Biochemist: The target is a bacterial death-on-curing family protein: MSRDYLTTADVLGLHAILLERYGGASGIRDMGAVESSVYRPQCGYYADIVEEACALMESLLINQPFVDGNKRTAFAAFDVFLRINGKHLKMDSVRLYTLLMHWIGLPPSMRLQNMIHDIRPCVSE

The starting binder is a nanobody, numbered sequentially rather than by an antibody scheme: QLQLVESGGGLVQAGGSMRLSCAASRNTFIYDVGWHRQAPGKQRELVAKIRFDFTDYADSVKGRFTISRDNTKNTVYLQMNSLKVEDTAVYYCAARRLLSTPEYWGQGTQVTVSS

Predicted complex (target, then binder):
């Protein structure tokens, strides 16, 4: 069967619950950035679910479509995307946070490949 | 369509414990799951909810009930401890696979707490 992709509504809803729980200013800085981030995994360029998930996460991290909560939303969307497709990430939250900070600091041309490299060994059925 | 199956209900003595399970008809992640209960002659009430990984509880069960998720089995549990006669009700799970999808309800499972 085909891959289940998140919709814009799914990502907006994740953002809302994360703000409700962790706080932060509400608002969408760039709706087009949300829409393009949601579409990126579906464009046909990526070879497998790990690449698609990382593309989703990278787009949300870098495009920062929200006023607040972009990092949390990027990871939550990545995590939910894996889970609705029968995969899960085996990685503790401290290590994941460290990786997020590292990935953001990488040159754009290297970032996605490094995210895929770091994530792939930690994704299981 | 998503079909939800509750299990684990039955008869238990006051002060006892019981664990309810809610699973989808297919092994799939369920984003938003709530446990509701309806006692005879009363309105249905939400007792526990898990949204993504966040839990919330009704005041009447806080500290006694715990909702949790097994991500490998995509099953949501309600652990009920220190049960009281007032907890007697039909317990329903209601779930939404994703925020953009419809909410579905199980058929319910009876929990009876005897004094």
């Amino acid at each position: 069967m085909s891959r289940d992709y998140l919709t814009t509504a799914d990502v907006l809803g994740l953002h809302a619950i994360l703000l409700e729980r962790y706080g932060g200013a509400s608002g969408i800085r760039d709706m087009g950035a949300v829409e393009s981030s949601v579409y990126r995994p579906q464009c046909g360029y990526y070879a497998d679910i790990v690449e698609e998930a990382c593309a989703l996460m990278e787009s949300l991290l870098i495009n920062q479509p929200f006023v607040d909560g972009n990092k949390r939303t990027a990871f939550a969307a990545f995590d939910v995307f894996l889970r609705i497709n029968g995969k899960h990430l085996k990685m503790d939250s401290v290590r994941l946070y460290t990786l997020l900070m590292h990935w953001i600091g990488l040159p754009p041309s290297m970032r996605l490949q490094n995210m895929i490299h770091d994530i792939r060994p930690c994704v299981s059925e | 369509q998503l079909q939800l199956v509750e299990s684990g209900g039955g008869l238990v003595q006051a002060g006892g414990s019981m664990r309810l399970s809610c699973a989808a008809s297919r092994n799939t992640f369920i984003y938003d799951v709530g446990w509701h209960r309806q006692a005879p002659g009363k309105q249905r009430e939400l007792v526990a909810k898990i949204r993504f990984d966040f839990t919330d509880y009704a005041d009447s069960v806080k500290g006694r009930f715990t909702i949790s998720r097994d991500n490998t089995k995509n099953t949501v549990y309600l652990q009920m401890n220190s049960l009281k006669v007032e907890d007697t009700a039909v317990y329903y799970c209601a779930a939404r696979r994703l925020l953009s999808t419809p909410e579905y309800w199980g058929q319910g499972t009876q929990v009876t707490v005897s004094s």

Structural biologist: All structures and binding effects here are predicted from computer models, not measured.

Biochemist: In the binder's CDR2, Arg51 touches target Ile17 and pairs with Glu20 near Arg21, while Phe52 contacts target Leu14, Ala76 and Val80. Would you expect Arg51Glu with Phe52Leu to help engagement?

Structural biologist: Yes, they are predicted to help, so this becomes the working design. Glu51 keeps target Ile17 and pairs with Arg21, though it lies near Glu20; Leu52 retains only target Leu14. Attracting Arg21 may outweigh the lost packing.

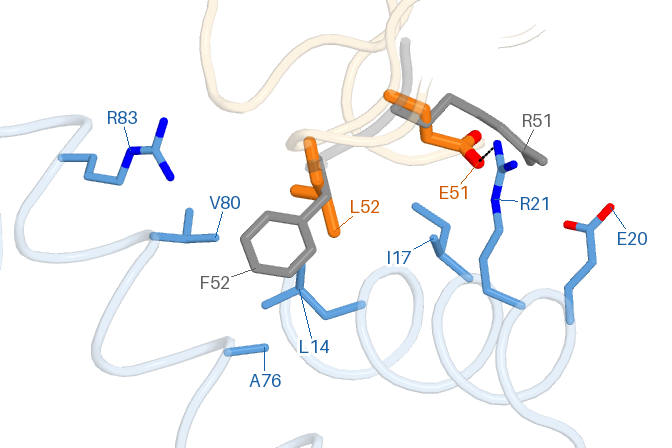
Arg51Glu and Phe52Leu, old side chains gray and new ones orange, with target Leu14, Ile17, Glu20 and Arg21 in blue. These views use one predicted model apiece and draw its polar contacts as dashes; the discussion ignores those that don't recur across predictions.

Biochemist: Phe29 in CDR1 rests against target Val80 and Arg83, and Leu99 in CDR3 against target Ile17. Should Phe29Tyr and Leu99Gly go into affinity maturation?

Structural biologist: Yes, they boost predicted binding, and both carry forward. Tyr29 keeps the same partners and Gly99 has no stable contact, so the contacts don't explain the gain.

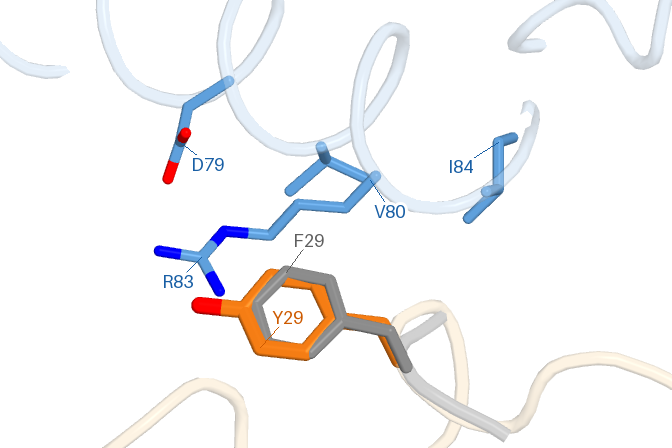
Phe29Tyr beside target Val80 and Arg83.

Biochemist: Asp32 in CDR1 grazes target Ile17, while Phe54 in CDR2 lies against target Ile17, Arg21 and Tyr22. Do Asp32Val and Phe54Ile damage the interface?

Structural biologist: Yes, modelled binding suffers badly. Val32 makes no lasting contact, Ile54 reaches only target Arg21, and binder Glu51 loses its salt bridge. Isoleucine probably cannot cover the surface that a ring does, though Val32 may contribute.

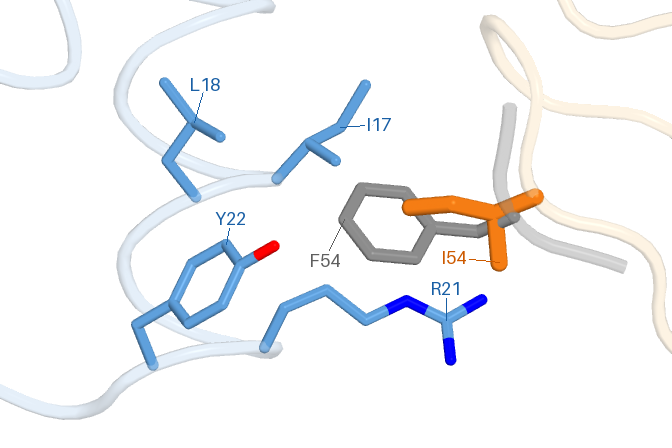
Phe54Ile with target Ile17, Leu18, Arg21 and Tyr22.

Biochemist: Ile30 in CDR1 contacts target Asp10, Val80 and Ile84. Does Ile30Ala, with Phe54Trp at the target's Ile17, Arg21 and Tyr22 patch, favour or disfavour binding?

Structural biologist: Neither, by prediction, so the working design stays. Ala30 only brushes target Val80 and Ile84, while Trp54 keeps the patch and adds target Leu18. Binder Arg97 also gains a bridge to target Asp4. Both mutations may be tolerated, or their effects may cancel.

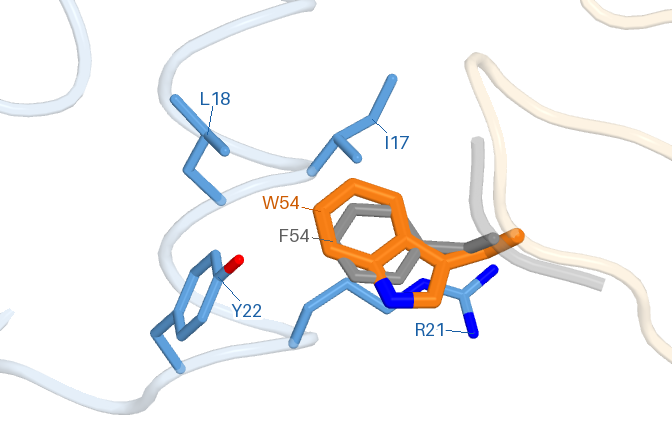
Phe54Trp with target Ile17, Leu18, Arg21 and Tyr22.

Biochemist: Asp56 in CDR2 pairs with target Arg21, and Leu98 in CDR3 touches target Asp10 and Leu14. Do Asp56Asn and Leu98Arg make a weaker binder?

Structural biologist: Yes, far weaker in the prediction. Arg98 lies against target Gly13 and Ile17, and neither Asn56 nor binder Glu51 pairs with target Arg21. Losing those bridges and putting charge on a nonpolar surface could both cost.

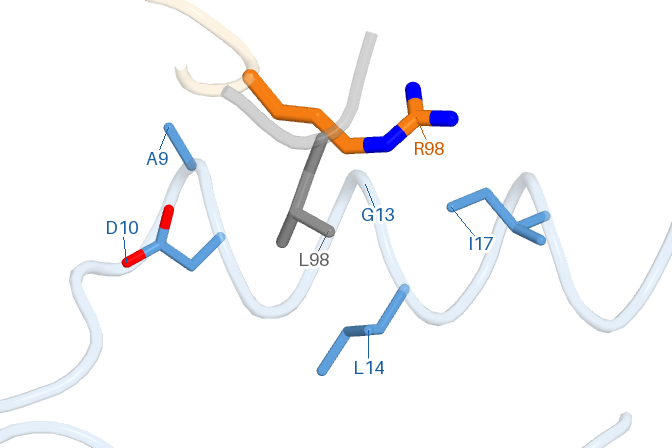
Leu98Arg near target Asp10, Gly13, Leu14 and Ile17.

Biochemist: Lys49 in CDR2 sits near target Arg21, and Arg97 in CDR3 bridges to target Asp10. Do Lys49Glu and Arg97Tyr weaken the interaction?

Structural biologist: Yes, the computed interaction weakens sharply. This candidate has no reliable placement, so new contacts are unknown. Removing the bridge to target Asp10 may outweigh any relief of repulsion near Arg21.

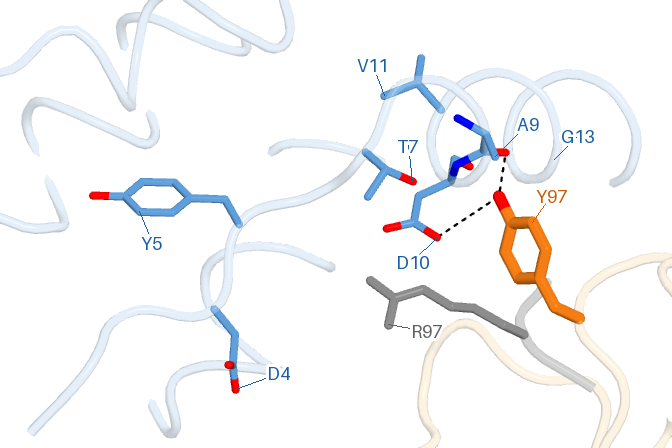
Arg97Tyr with target Asp4 and Asp10.

Biochemist: Binder Ile30 meets target Asp10, Val80 and Ile84, and binder Phe54 covers target Ile17, Arg21 and Tyr22. Would you expect Ile30Ala with Phe54Gly to help?

Structural biologist: No, they are expected to hinder engagement severely, and no dependable pose emerges. The candidate combining Ala30 with Trp54 holds level, which points to Gly54, presumably because it leaves no side chain to cover that patch.

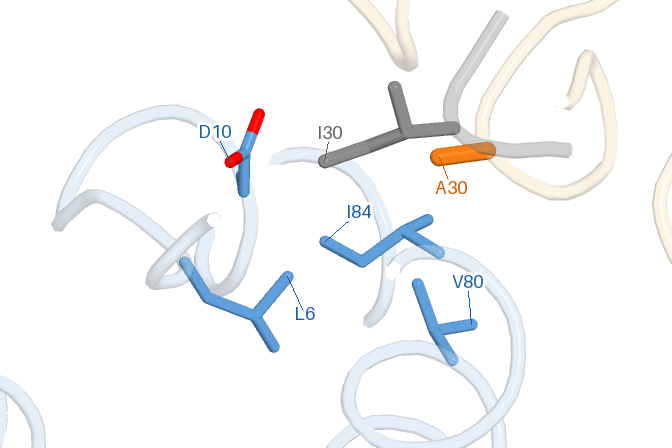
Ile30Ala among target Leu6, Asp10, Val80 and Ile84.

Biochemist: Binder Glu51 touches target Ile17 and bridges to Arg21 near Glu20, while binder Leu52 touches target Leu14. Should Glu51Lys and Leu52Val go into maturation?

Structural biologist: No, they greatly undermine predicted binding. The bound arrangement is uncertain, but lysine could repel target Arg21, and the shorter valine might fall short of Leu14.

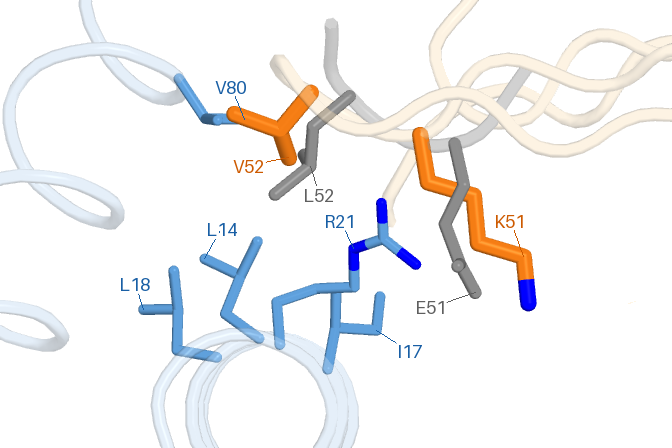
Glu51Lys and Leu52Val with target Leu14, Ile17 and Arg21.

Biochemist: Asn27 in CDR1 hydrogen-bonds to the backbone of target Arg83 and touches Ile84; binder Leu98 meets target Asp10 and Leu14. Do Asn27Ser and Leu98Phe damage the interface?

Structural biologist: No, modelled binding benefits, and both join the working design. Phe98 spans target Gly13, Leu14 and Ile17, and Ser27 keeps target Ile84. The binder's framework Asn71 takes over the backbone hydrogen bond, while its Tyr29 leaves target Val80. Gly13 plausibly leaves room for a flat ring against the target helix, though neither mutation is assessed alone.

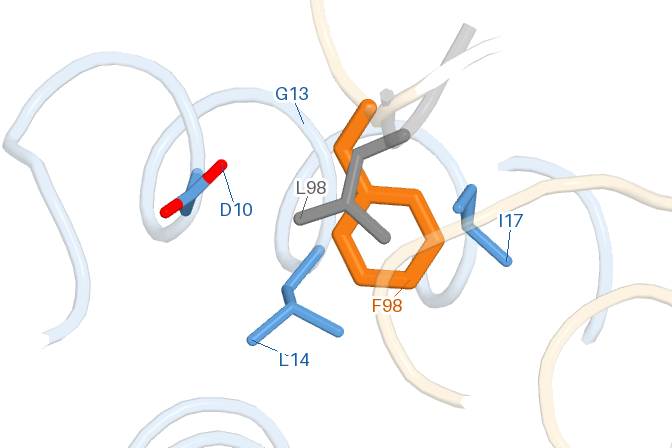
Leu98Phe beside target Asp10, Gly13, Leu14 and Ile17.

Biochemist: Binder Tyr29 now leans on target Arg83, and binder Asp56 pairs with target Arg21. Do Tyr29Lys and Asp56Lys favour or disfavour binding?

Structural biologist: They strongly disfavour it in the model. Lys29 still touches target Arg83, but Lys56 merely skims target Glu20, and binder Arg26 loses its bridge to target Asp4. Replacing Arg21's acidic partner with a positive charge is a likely contributor.

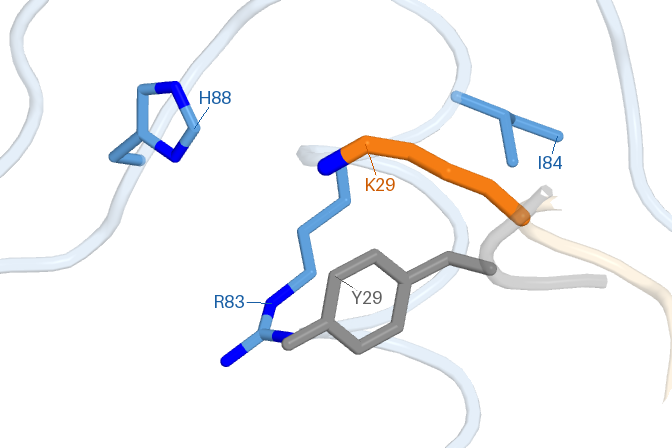
Tyr29Lys near target Arg83, Ile84 and His88.

Biochemist: Binder Asp32 grazes target Ile17, and binder Gly99 grazes target Ala9 and Gly13. Do Asp32Gly and Gly99Ile make a weaker binder?

Structural biologist: Yes, it is predicted to be much weaker. Ile99 contacts target Asp10, Gly13 and Leu14, but the binder shifts, and its Arg26, Ser27 and Ile30 lose target Asp4, Ile84 and Val80, respectively. Bulk at 99 may displace the binder, or Gly32 may loosen CDR1.

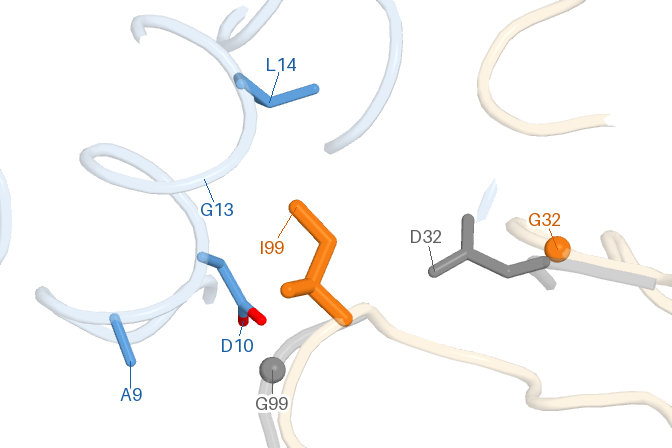
Gly99Ile and Asp32Gly with target Ala9, Asp10, Gly13 and Leu14, the old binder superimposed on the new pose.

Biochemist: Binder Ser27 touches target Ile84, and binder Phe54 covers target Ile17, Arg21 and Tyr22. Do Ser27Asn and Phe54Gly weaken the interaction?

Structural biologist: Yes, the predicted loss is large, with no trustworthy pose. Earlier working designs accommodate Asn27, so the missing ring at 54 is the likelier cause.

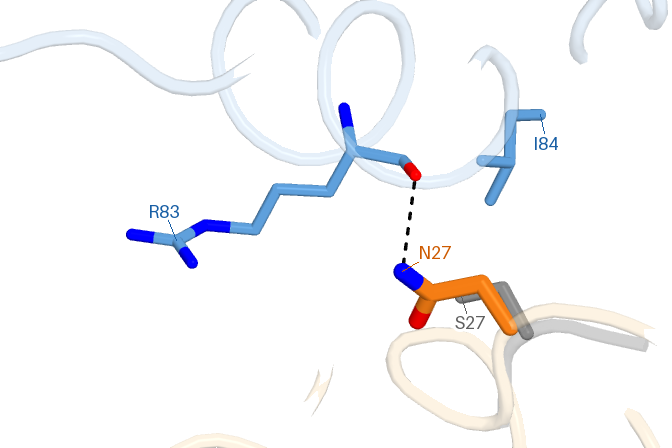
Ser27Asn beside target Arg83 and Ile84.

Biochemist: Binder Leu52 and Phe98 share target Leu14, and the ring also covers target Gly13 and Ile17. Would you expect Leu52Ile with Phe98Gln to help?

Structural biologist: No, computed engagement falls steeply, and the model cannot place the binder with confidence. Polar glutamine probably suits that nonpolar surface poorly, and branching nearer the backbone at 52 may disturb the fit.

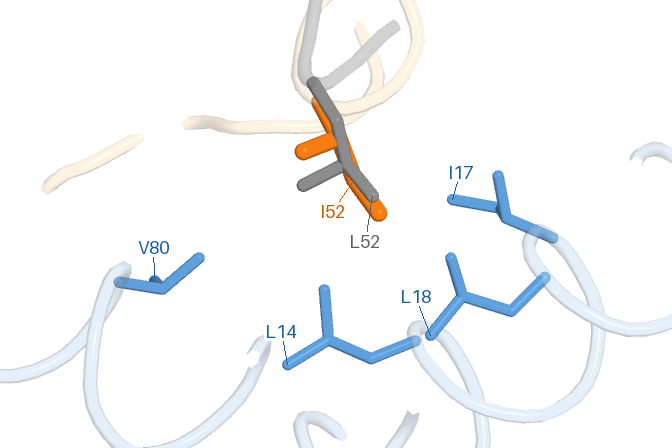
Leu52Ile with target Leu14, Ile17, Leu18 and Val80.

Biochemist: Should maturation include Ile30Leu, where isoleucine meets target Asp10, Val80 and Ile84, together with Phe54Asp, where the ring meets target Ile17, Arg21 and Tyr22?

Structural biologist: No, they severely undermine predicted binding and leave the pose unresolved. Even with target Arg21 nearby, a small acid probably cannot replace aromatic packing. Leucine's own effect is unclear.

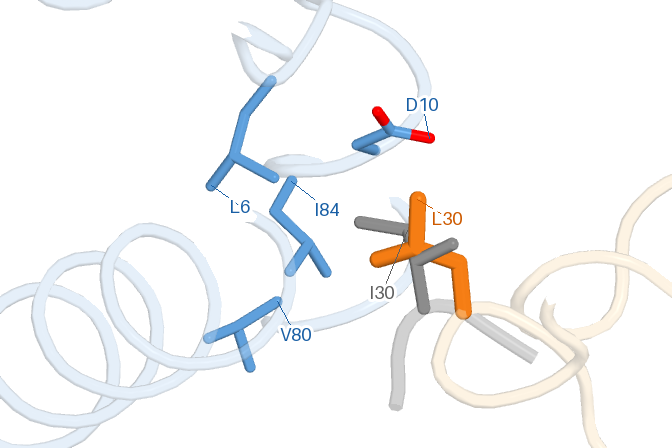
Ile30Leu among target Leu6, Asp10, Val80 and Ile84.

Biochemist: In CDR1, Arg26 bridges to target Asp4 and Ser27 touches target Ile84. Do Arg26Gly and Ser27Lys damage the interface?

Structural biologist: Yes, modelled binding suffers heavily. Gly26 loses contact, although Lys27 takes over target Asp4 and hydrogen-bonds to Ile84's backbone. Binder Ile30 loses target Val80, and binder Asn71 loses its hydrogen bond, so relocating the charge may unsettle neighbouring contacts.

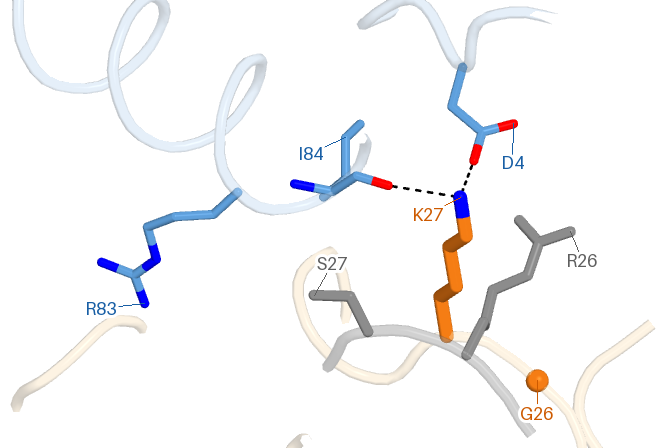
Arg26Gly and Ser27Lys with target Asp4, Arg83 and Ile84.

Biochemist: With binder Ser27 on target Ile84 and binder Phe98 on target Gly13, Leu14 and Ile17, do Ser27Met and Phe98Glu favour or disfavour binding?

Structural biologist: They are predicted to disfavour it greatly, and no convincing pose appears. Glutamate would bring charge to a nonpolar patch near target Asp10, a plausible penalty, though methionine may also matter.

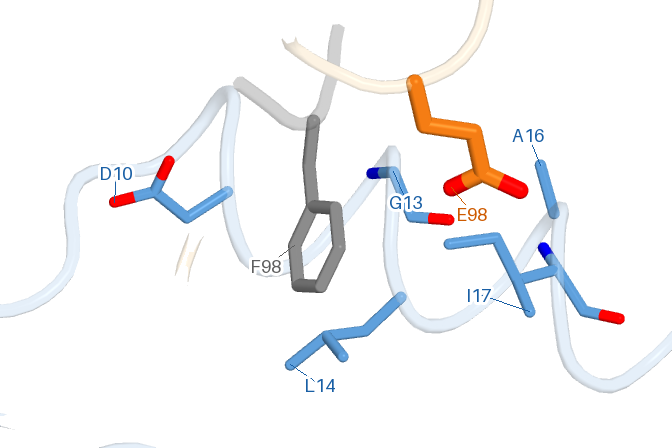
Phe98Glu with target Asp10, Gly13, Leu14 and Ile17, the candidate superimposed on the earlier design's pose.

Biochemist: Binder Tyr29 contacts target Arg83, and binder Phe98 spans target Gly13, Leu14 and Ile17. Do Tyr29Arg and Phe98Ile make a weaker binder?

Structural biologist: Yes, weaker by prediction. Arg29 bridges to target Asp79 and touches Val80 and the like-charged Arg83. Ile98 keeps the ring's partners, while binder Asn71 loses its hydrogen bond. Repulsion or a less snug fit at 98 could be responsible.

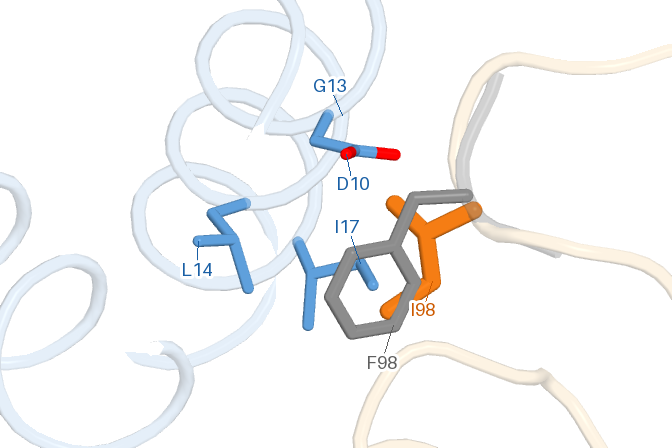
Phe98Ile beside target Asp10, Gly13, Leu14 and Ile17.

Biochemist: Which candidate ranks highest overall?

Structural biologist: The one carrying Asn27Ser, Phe29Tyr, Arg51Glu, Phe52Leu, Leu98Phe and Leu99Gly. It has a confidently modelled interface and is predicted to bind far better than the start: QLQLVESGGGLVQAGGSMRLSCAASRSTYIYDVGWHRQAPGKQRELVAKIELDFTDYADSVKGRFTISRDNTKNTVYLQMNSLKVEDTAVYYCAARRFGSTPEYWGQGTQVTVSS

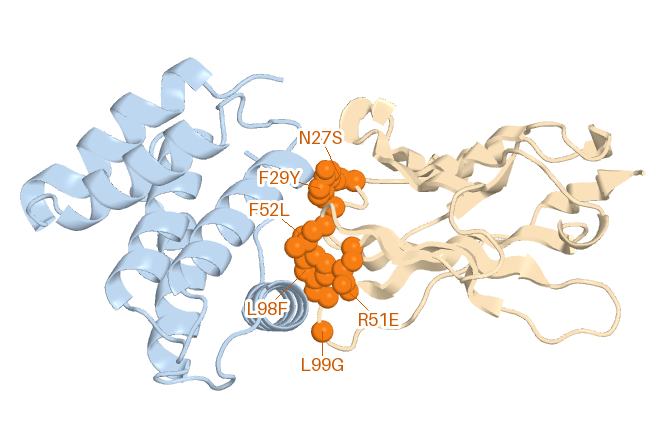
The final complex, target pale blue and binder pale orange, with side chains that differ from the start as orange spheres.

Biochemist: What does this target want from a binder?

Structural biologist: The mutations come in pairs, so individual preferences are mostly inferred. The predictions favour aromatic packing along the target's helical surface: Phe54, or possibly tryptophan, on target Ile17, Arg21 and Tyr22, and Phe98 on target Gly13, Leu14 and Ile17, with binder Leu52 alongside.

Around that core they favour complementary charges, with binder Glu51 and Asp56 facing target Arg21, and binder Arg26 and Arg97 facing target Asp4 and Asp10. In CDR1, small Ser27, aromatic Tyr29 and nonpolar Ile30 cover the target's Val80, Arg83 and Ile84, while binder position 99 stays small.

The predictions argue against removing the ring at binder position 54, placing polar or charged residues at 98, pointing positive charges at target Arg21 or Arg83, and giving up established contacts to gain a new one.